The target, a bacterial flavin reductase-like domain-containing protein: MVEYDDFRSGMRRLAAGVSIISTMGNDGPLGITATAVTSLSPDPPSVLCCVNKNLRVGNAIQDNRRFCLNMLRQEHHELARRFAGMDGHRGPDKFSEGGWVDLPSGTPALSDSLVSFDCELDRVIEAGTHYVLIGRITEIRLGELGNPLVYCDGTFSSLLPL

The starting antibody Fv: VH: QVQLVQSGAEVKKPGSSVKVSCKASGYTFTDYLMNWVRQAPGQGLEWMGEIYPNDGRAYYNEKFKAKATITADKSTSTAYMELSSLRSEDTAVYYCARRPTHFMNYFDYWGQGTTVTVSS VL: DIQMTQSPSSLSASVGDRVTITCRASQDIYNELNWYQQKPGKAPKLLIYYADKLQSGVPSRFSGSGSGTDFTFTISSLQPEDIATYFCQQGEYNPLTFGGGTKVEIK

Binder residues are marked HC (heavy chain) or LC (light chain) and numbered sequentially along each chain; unmarked residues are the target's. Every structure here, like every gain, loss or tie in binding, is estimated by computation rather than measured.

The site centres on the stretch from Glu78 to Pro92, flanked by helical Arg8 and Arg12 and by Asn54 and Arg56. It is rich in arginine, with nonpolar surface at Ile32, Leu55, Ala84 and Met86. Each variant is compared with the template, the best design so far.

## Variant 1

Changing HC tyrosine 32 to serine in CDR-H1 is predicted to diminish binding. The ring lay against Arg8, which serine is probably too short to reach, though the variant yields no reliable pose.

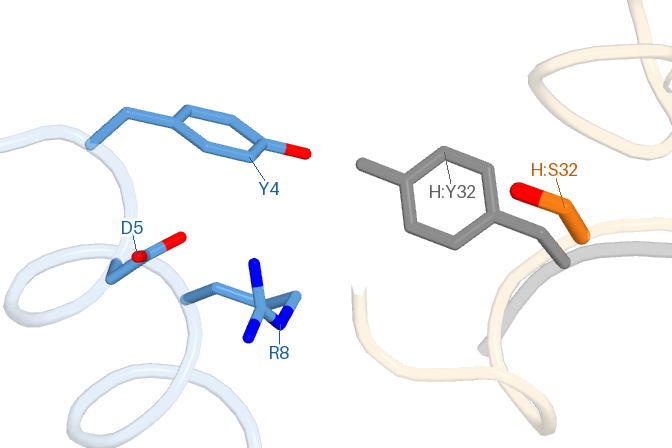
HC tyrosine 32 to serine near Tyr4, Asp5 and Arg8, with the old side chain gray, the new one orange and target residues blue. Only one of the repeated predictions is pictured each time, with dashes for its possible hydrogen bonds; only those that persist from model to model count as bonds in the text.

## Variant 2

HC aspartate 55 to glutamine (CDR-H2) with LC glycine 91 to tryptophan (CDR-L3) is predicted to be strongly deleterious. The pose is uncertain. Losing the HC Asp55 salt bridge to Arg81, or adding bulk beside Arg90, could be responsible.

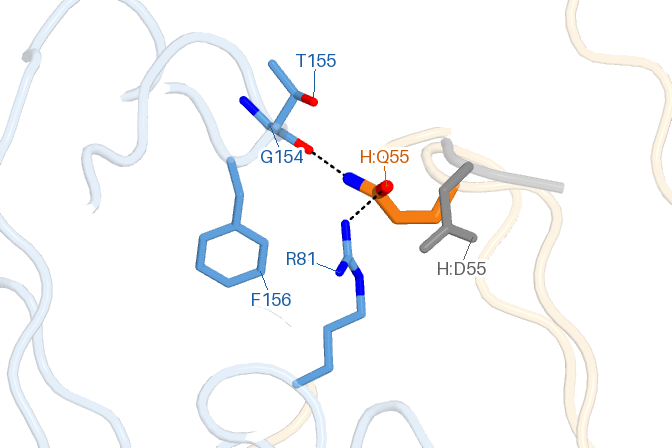
HC aspartate 55 to glutamine, with Arg81, Gly154, Thr155 and Phe156.

## Variant 3

HC tyrosine 52 to serine (CDR-H2), arginine 99 to tyrosine and phenylalanine 103 to aspartate (both CDR-H3) are together predicted to boost binding. HC Tyr99 replaces a like-charge approach to Arg90 with a hydrogen bond. HC Asp103 gives up Leu55 but gains a Lys94 salt bridge and a backbone bond with Ala84, while HC Ser52 only grazes Met86. All three enter the template.

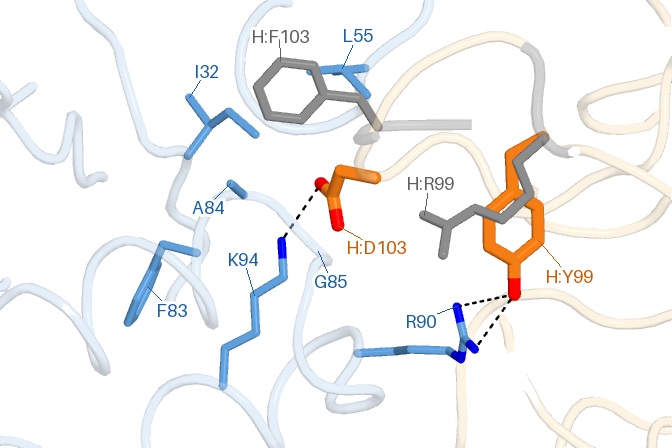
HC phenylalanine 103 to aspartate and arginine 99 to tyrosine, with Ile32, Ala84, Arg90 and Lys94.

## Variant 4

With HC histidine 102 to phenylalanine in CDR-H3, the antibody is predicted to bind more weakly. The new ring adds Ala84 to its Met86 contact, but HC Met104 leaves Asn54, suggesting a cost elsewhere in the loop.

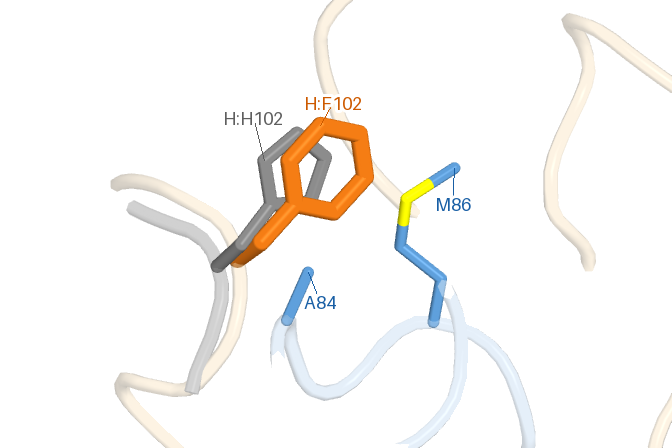
HC histidine 102 to phenylalanine, with Ala84 and Met86.

## Variant 5

HC glutamate 50 to aspartate and asparagine 54 to histidine, both in CDR-H2, are predicted to be deleterious. HC His54 gains a hydrogen bond to Thr155, but the shorter HC Asp50 reaches neither Arg90 nor the Gly88 backbone. Several CDR-H3 contacts also lapse.

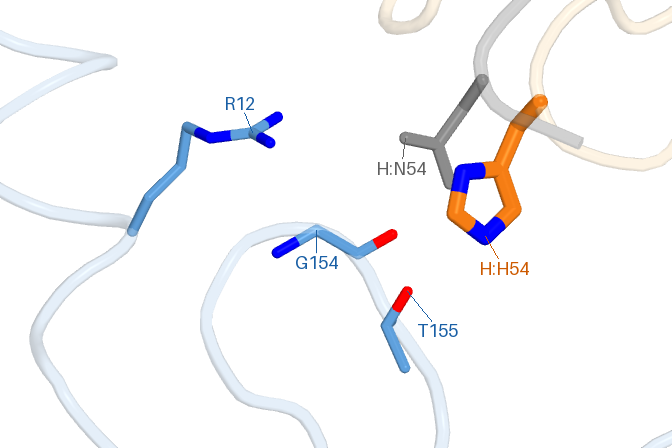
HC asparagine 54 to histidine, with Arg12, Gly154 and Thr155.

## Variant 6

Reverting HC tyrosine 99 to arginine is predicted to be beneficial. Despite sitting near the like charge of Arg90, it hydrogen-bonds to the Gly85 backbone, and HC His102 shifts from Met86 to Ile32 and Thr33. Backbone bonding may outweigh the repulsion. HC Arg99 joins the template, and variant 3's gain probably came from its other edits.

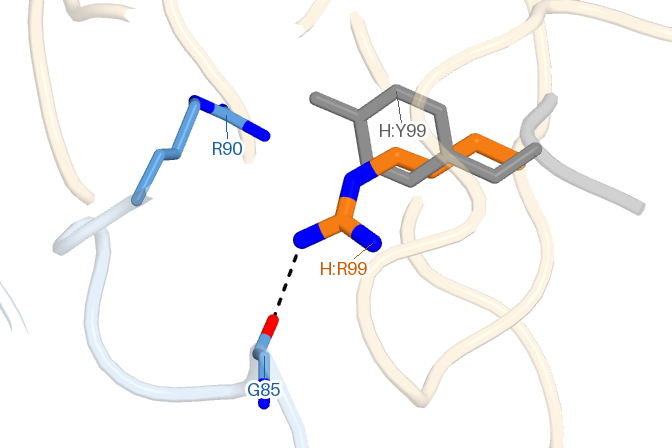
HC tyrosine 99 to arginine, with Gly85 and Arg90.

## Variant 7

Combining HC arginine 57 to glycine (CDR-H2), LC tyrosine 50 to aspartate (CDR-L2) and LC leucine 96 to valine (CDR-L3) is predicted to diminish binding sharply. The original side chains paired with Glu78 and rested against Asn54 and Arg90, respectively. Every replacement is smaller, and no dependable pose shows which matters most.

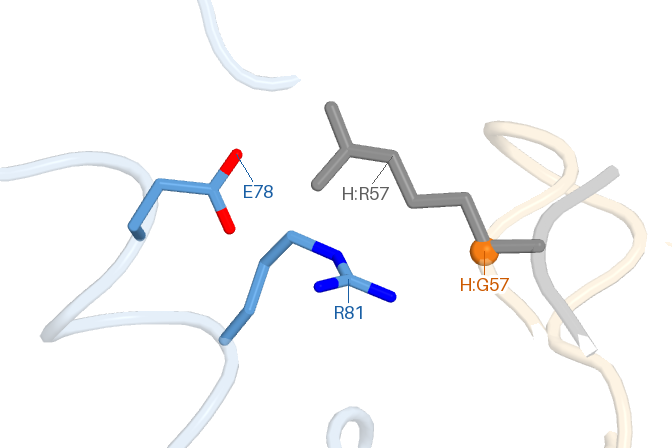
HC arginine 57 to glycine, with Glu78 and Arg81.

## Variant 8

A variant with HC arginine 57 to lysine, histidine 102 to phenylalanine and aspartate 103 to glutamine is predicted to bind more weakly. HC Lys57 keeps the Glu78 salt bridge. HC Phe102 moves to Met86, giving up hydrogen bonds to the Thr33 and Ala84 backbones, and HC Gln103 trades Lys94 for Ile32 and Leu55. The new packing may not repay these polar losses.

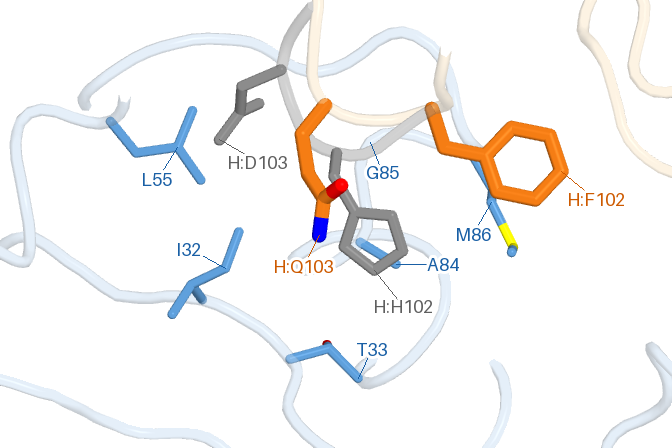
HC histidine 102 to phenylalanine and aspartate 103 to glutamine near Ile32, Thr33, Leu55, Ala84 and Met86, with the old binder laid onto the new pose.

## Variant 9

LC asparagine 31 to glutamine (CDR-L1), tyrosine 50 to serine and asparagine 94 to tyrosine (CDR-L3) are predicted to be highly deleterious. LC Asn31 was marginal, but LC Tyr50 covered Asn54, and LC Asn94 hydrogen-bonded to Arg90 and the Gly88 backbone. A bulky ring may not fit there, though the pose is unresolved.

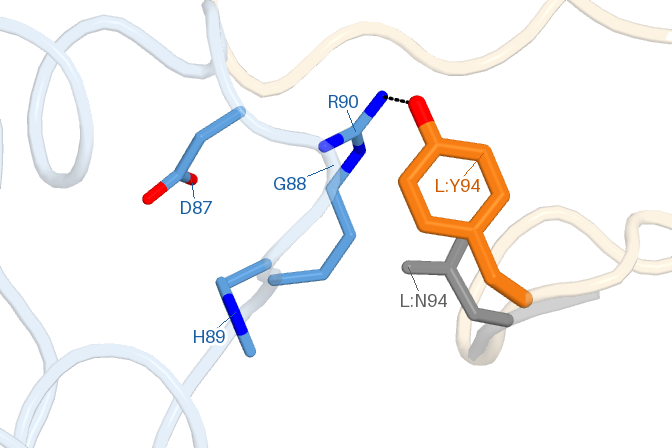
LC asparagine 94 to tyrosine, with Asp87, Gly88, His89 and Arg90.

## Variant 10

HC aspartate 103 to phenylalanine, with LC glutamate 32 to aspartate (CDR-L1) and glutamate 92 to aspartate (CDR-L3), is predicted to diminish binding greatly. No trustworthy pose emerges. HC Phe103 cannot form the Lys94 salt bridge, and LC Asp92 may fall short of Arg56, which LC Glu92 paired with and LC Glu32 only brushed.

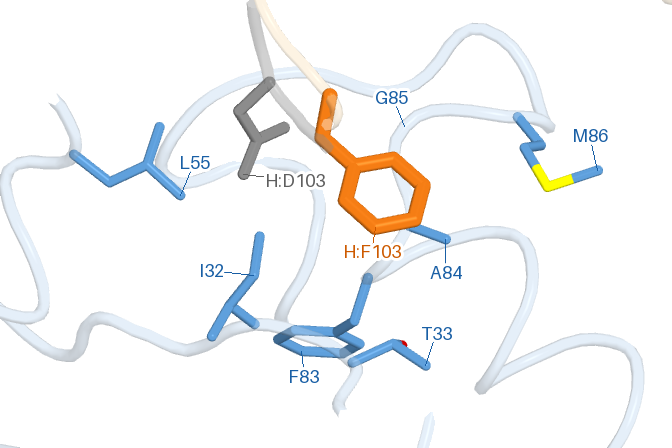
HC aspartate 103 to phenylalanine near Ile32, Leu55 and Ala84, with the variant laid onto the earlier design's pose.

## Variant 11

HC serine 52 to tyrosine, asparagine 54 to glycine and aspartate 103 to phenylalanine are jointly predicted to be deleterious. The restored rings regain their starting contacts, but the Lys94 salt bridge goes. HC Gly54 loses Met86 and Gly154, and HC His102 loses its bonds to Thr33 and Ala84. Again, packing appears not to compensate.

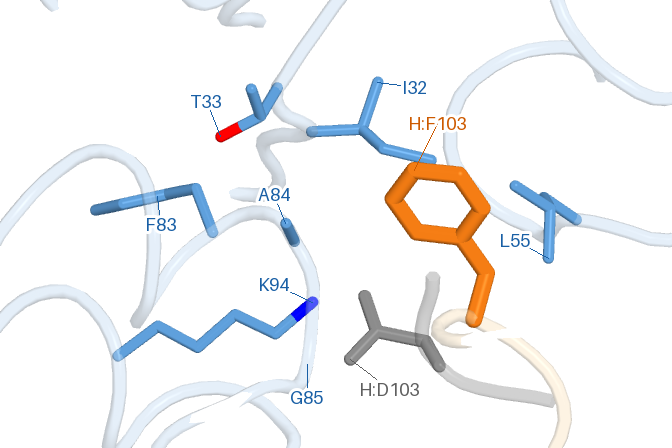
HC aspartate 103 to phenylalanine, with Ile32, Leu55, Ala84 and Lys94.

## Variant 12

With HC tyrosine 32 to alanine, leucine 33 to threonine (CDR-H1), asparagine 54 to aspartate and arginine 57 to proline, the antibody is predicted to bind more weakly. HC Asp54 gains a salt bridge to Arg81, but HC Pro57 abandons Glu78 and HC Asp31 loses Arg12, plausibly a net loss. HC positions 32 and 33 had only faint contacts in this template.

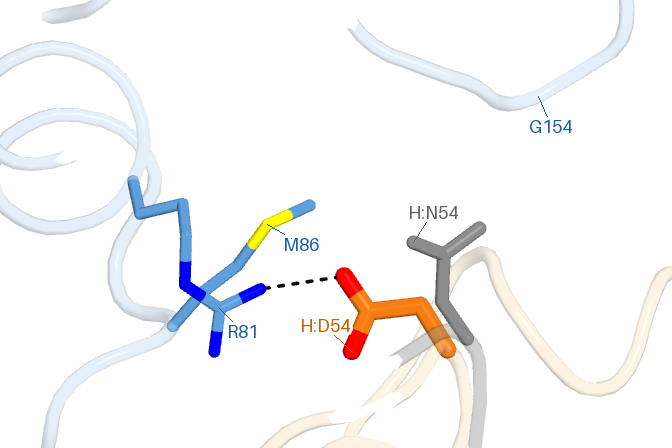
HC asparagine 54 to aspartate, with Arg81, Met86 and Gly154.

## Variant 13

HC tyrosine 27 to histidine (CDR-H1), HC tyrosine 59 to alanine (CDR-H2) and LC tyrosine 30 to phenylalanine (CDR-L1) are predicted to be neutral overall. HC His27 still skims Asp5, and LC Phe30 keeps its packing on Asp27 and Arg56. HC Ala59 loosens from Asp87 and Gly88, perhaps offset by a new bond from HC Thr30 to Arg12. The template stands.

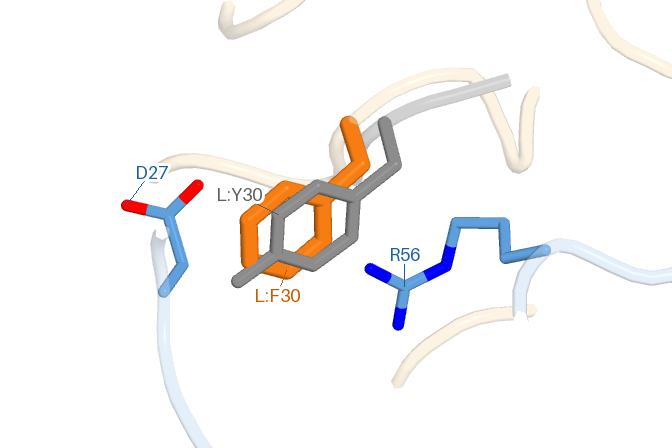
LC tyrosine 30 to phenylalanine, with Asp27 and Arg56.

## Variant 14

On its own, HC aspartate 103 to glutamine is predicted to diminish binding. Glutamine lies against Ile32, Leu55 and Ala84 but forfeits the Lys94 salt bridge, and HC His102 slips off Ile32 and Thr33. Beside this histidine, aspartate seems the better fit.

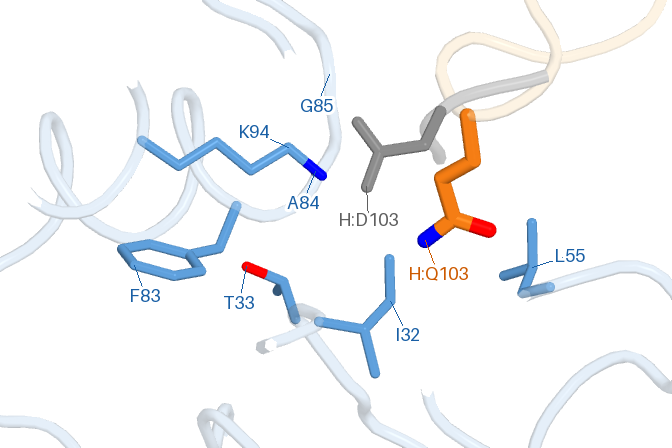
HC aspartate 103 to glutamine, with Ile32, Thr33, Leu55, Ala84 and Lys94.

## Variant 15

Pairing HC histidine 102 to phenylalanine with methionine 104 to glutamate in CDR-H3 is predicted to boost binding. HC Phe102 loses the Thr33 bond but keeps its backbone bond with Ala84 and packs against Ala84, Met86 and Tyr151. HC Glu104 hydrogen-bonds to Asn52, which methionine hardly reached. Given variants 4 and 8, the ring may depend on this polar neighbour, though the glutamate is never tried alone. Both edits are kept.

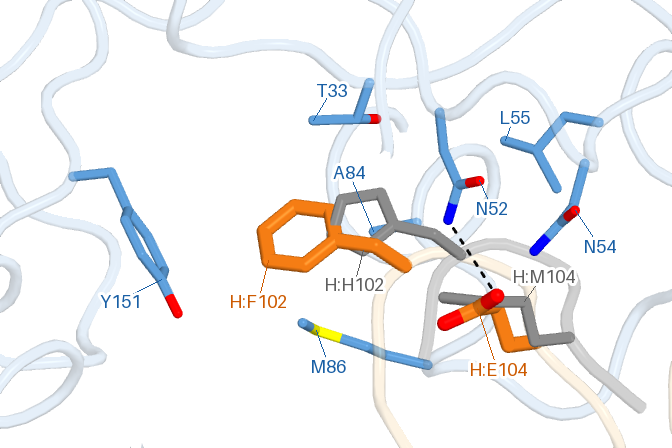
HC histidine 102 to phenylalanine and methionine 104 to glutamate, with Asn52, Ala84, Met86 and Tyr151.

## Variant 16

A variant combining HC serine 52 to tyrosine, HC aspartate 103 to glutamine, LC aspartate 28 to leucine (CDR-L1) and LC glutamate 32 to aspartate is predicted to bind more tightly. HC Gln103 loses Lys94 but, unlike in variants 8 and 14, hydrogen-bonds to the Phe83 and Ala84 backbones while packing on Ile32 and Leu55. LC Leu28 removes a like charge near Asp27. HC Tyr52 makes only light contact and LC Asp32 no steady one. Credit cannot be divided, and all four enter the template.

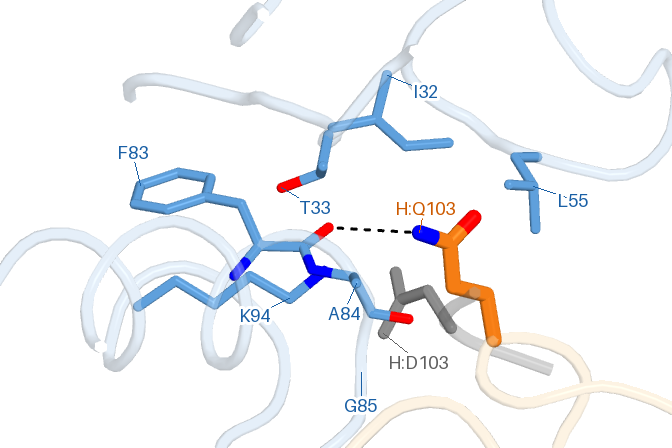
HC aspartate 103 to glutamine, with Ile32, Leu55, Phe83, Ala84 and Lys94.

## Variant 17

HC tyrosine 27 to tryptophan is predicted to leave binding about the same. Either ring merely brushes Asp5, suggesting a peripheral position, and the template keeps tyrosine.

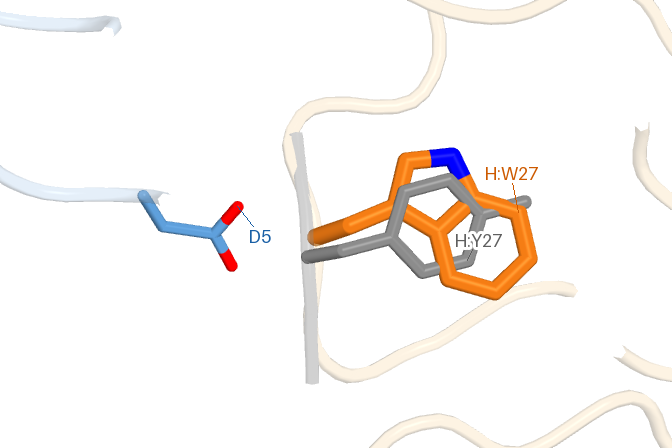
HC tyrosine 27 to tryptophan, with Asp5.

## The final design

Variant 16 is the best overall: VH: QVQLVQSGAEVKKPGSSVKVSCKASGYTFTDYLMNWVRQAPGQGLEWMGEIYPNDGRAYYNEKFKAKATITADKSTSTAYMELSSLRSEDTAVYYCARRPTFQENYFDYWGQGTTVTVSS VL: DIQMTQSPSSLSASVGDRVTITCRASQLIYNDLNWYQQKPGKAPKLLIYYADKLQSGVPSRFSGSGSGTDFTFTISSLQPEDIATYFCQQGEYNPLTFGGGTKVEIK

It differs from the start by HC Phe102, Gln103 and Glu104 and LC Leu28 and Asp32. It is predicted to bind far more tightly, with a confidently modelled interface.

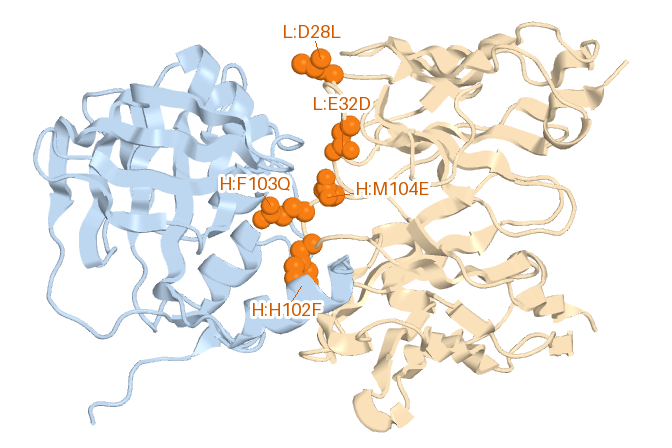
The final complex, with the target pale blue, the binder pale orange and side chains that differ from the start as orange spheres.

The predictions favor acids facing the target's arginines: HC Asp31 at Arg12, HC Glu50 at Arg90, HC Asp55 at Arg81 and LC Glu92 at Arg56, complemented by HC Arg57 at Glu78. Arg90 is also held by the amides of HC Asn105 and LC Asn94 and by LC Leu96. Tyrosines at HC 32 and LC 50 cover Arg8 and Asn54.

In CDR-H3, they favor arginine over tyrosine at HC 99, followed by a set that seems to work together: a ring at 102 against Met86, an amide at 103 bonding to the Phe83 and Ala84 backbones, and an acid at 104 near Asn52 and Asn54. Those edits at 102 and 103 each lose when made alone in earlier templates.

The predictions argue against shortening or neutralizing the salt-bridging side chains, shrinking HC Tyr32 or LC Tyr50, and trading polar anchors for packing alone, although most of that evidence comes from combined edits.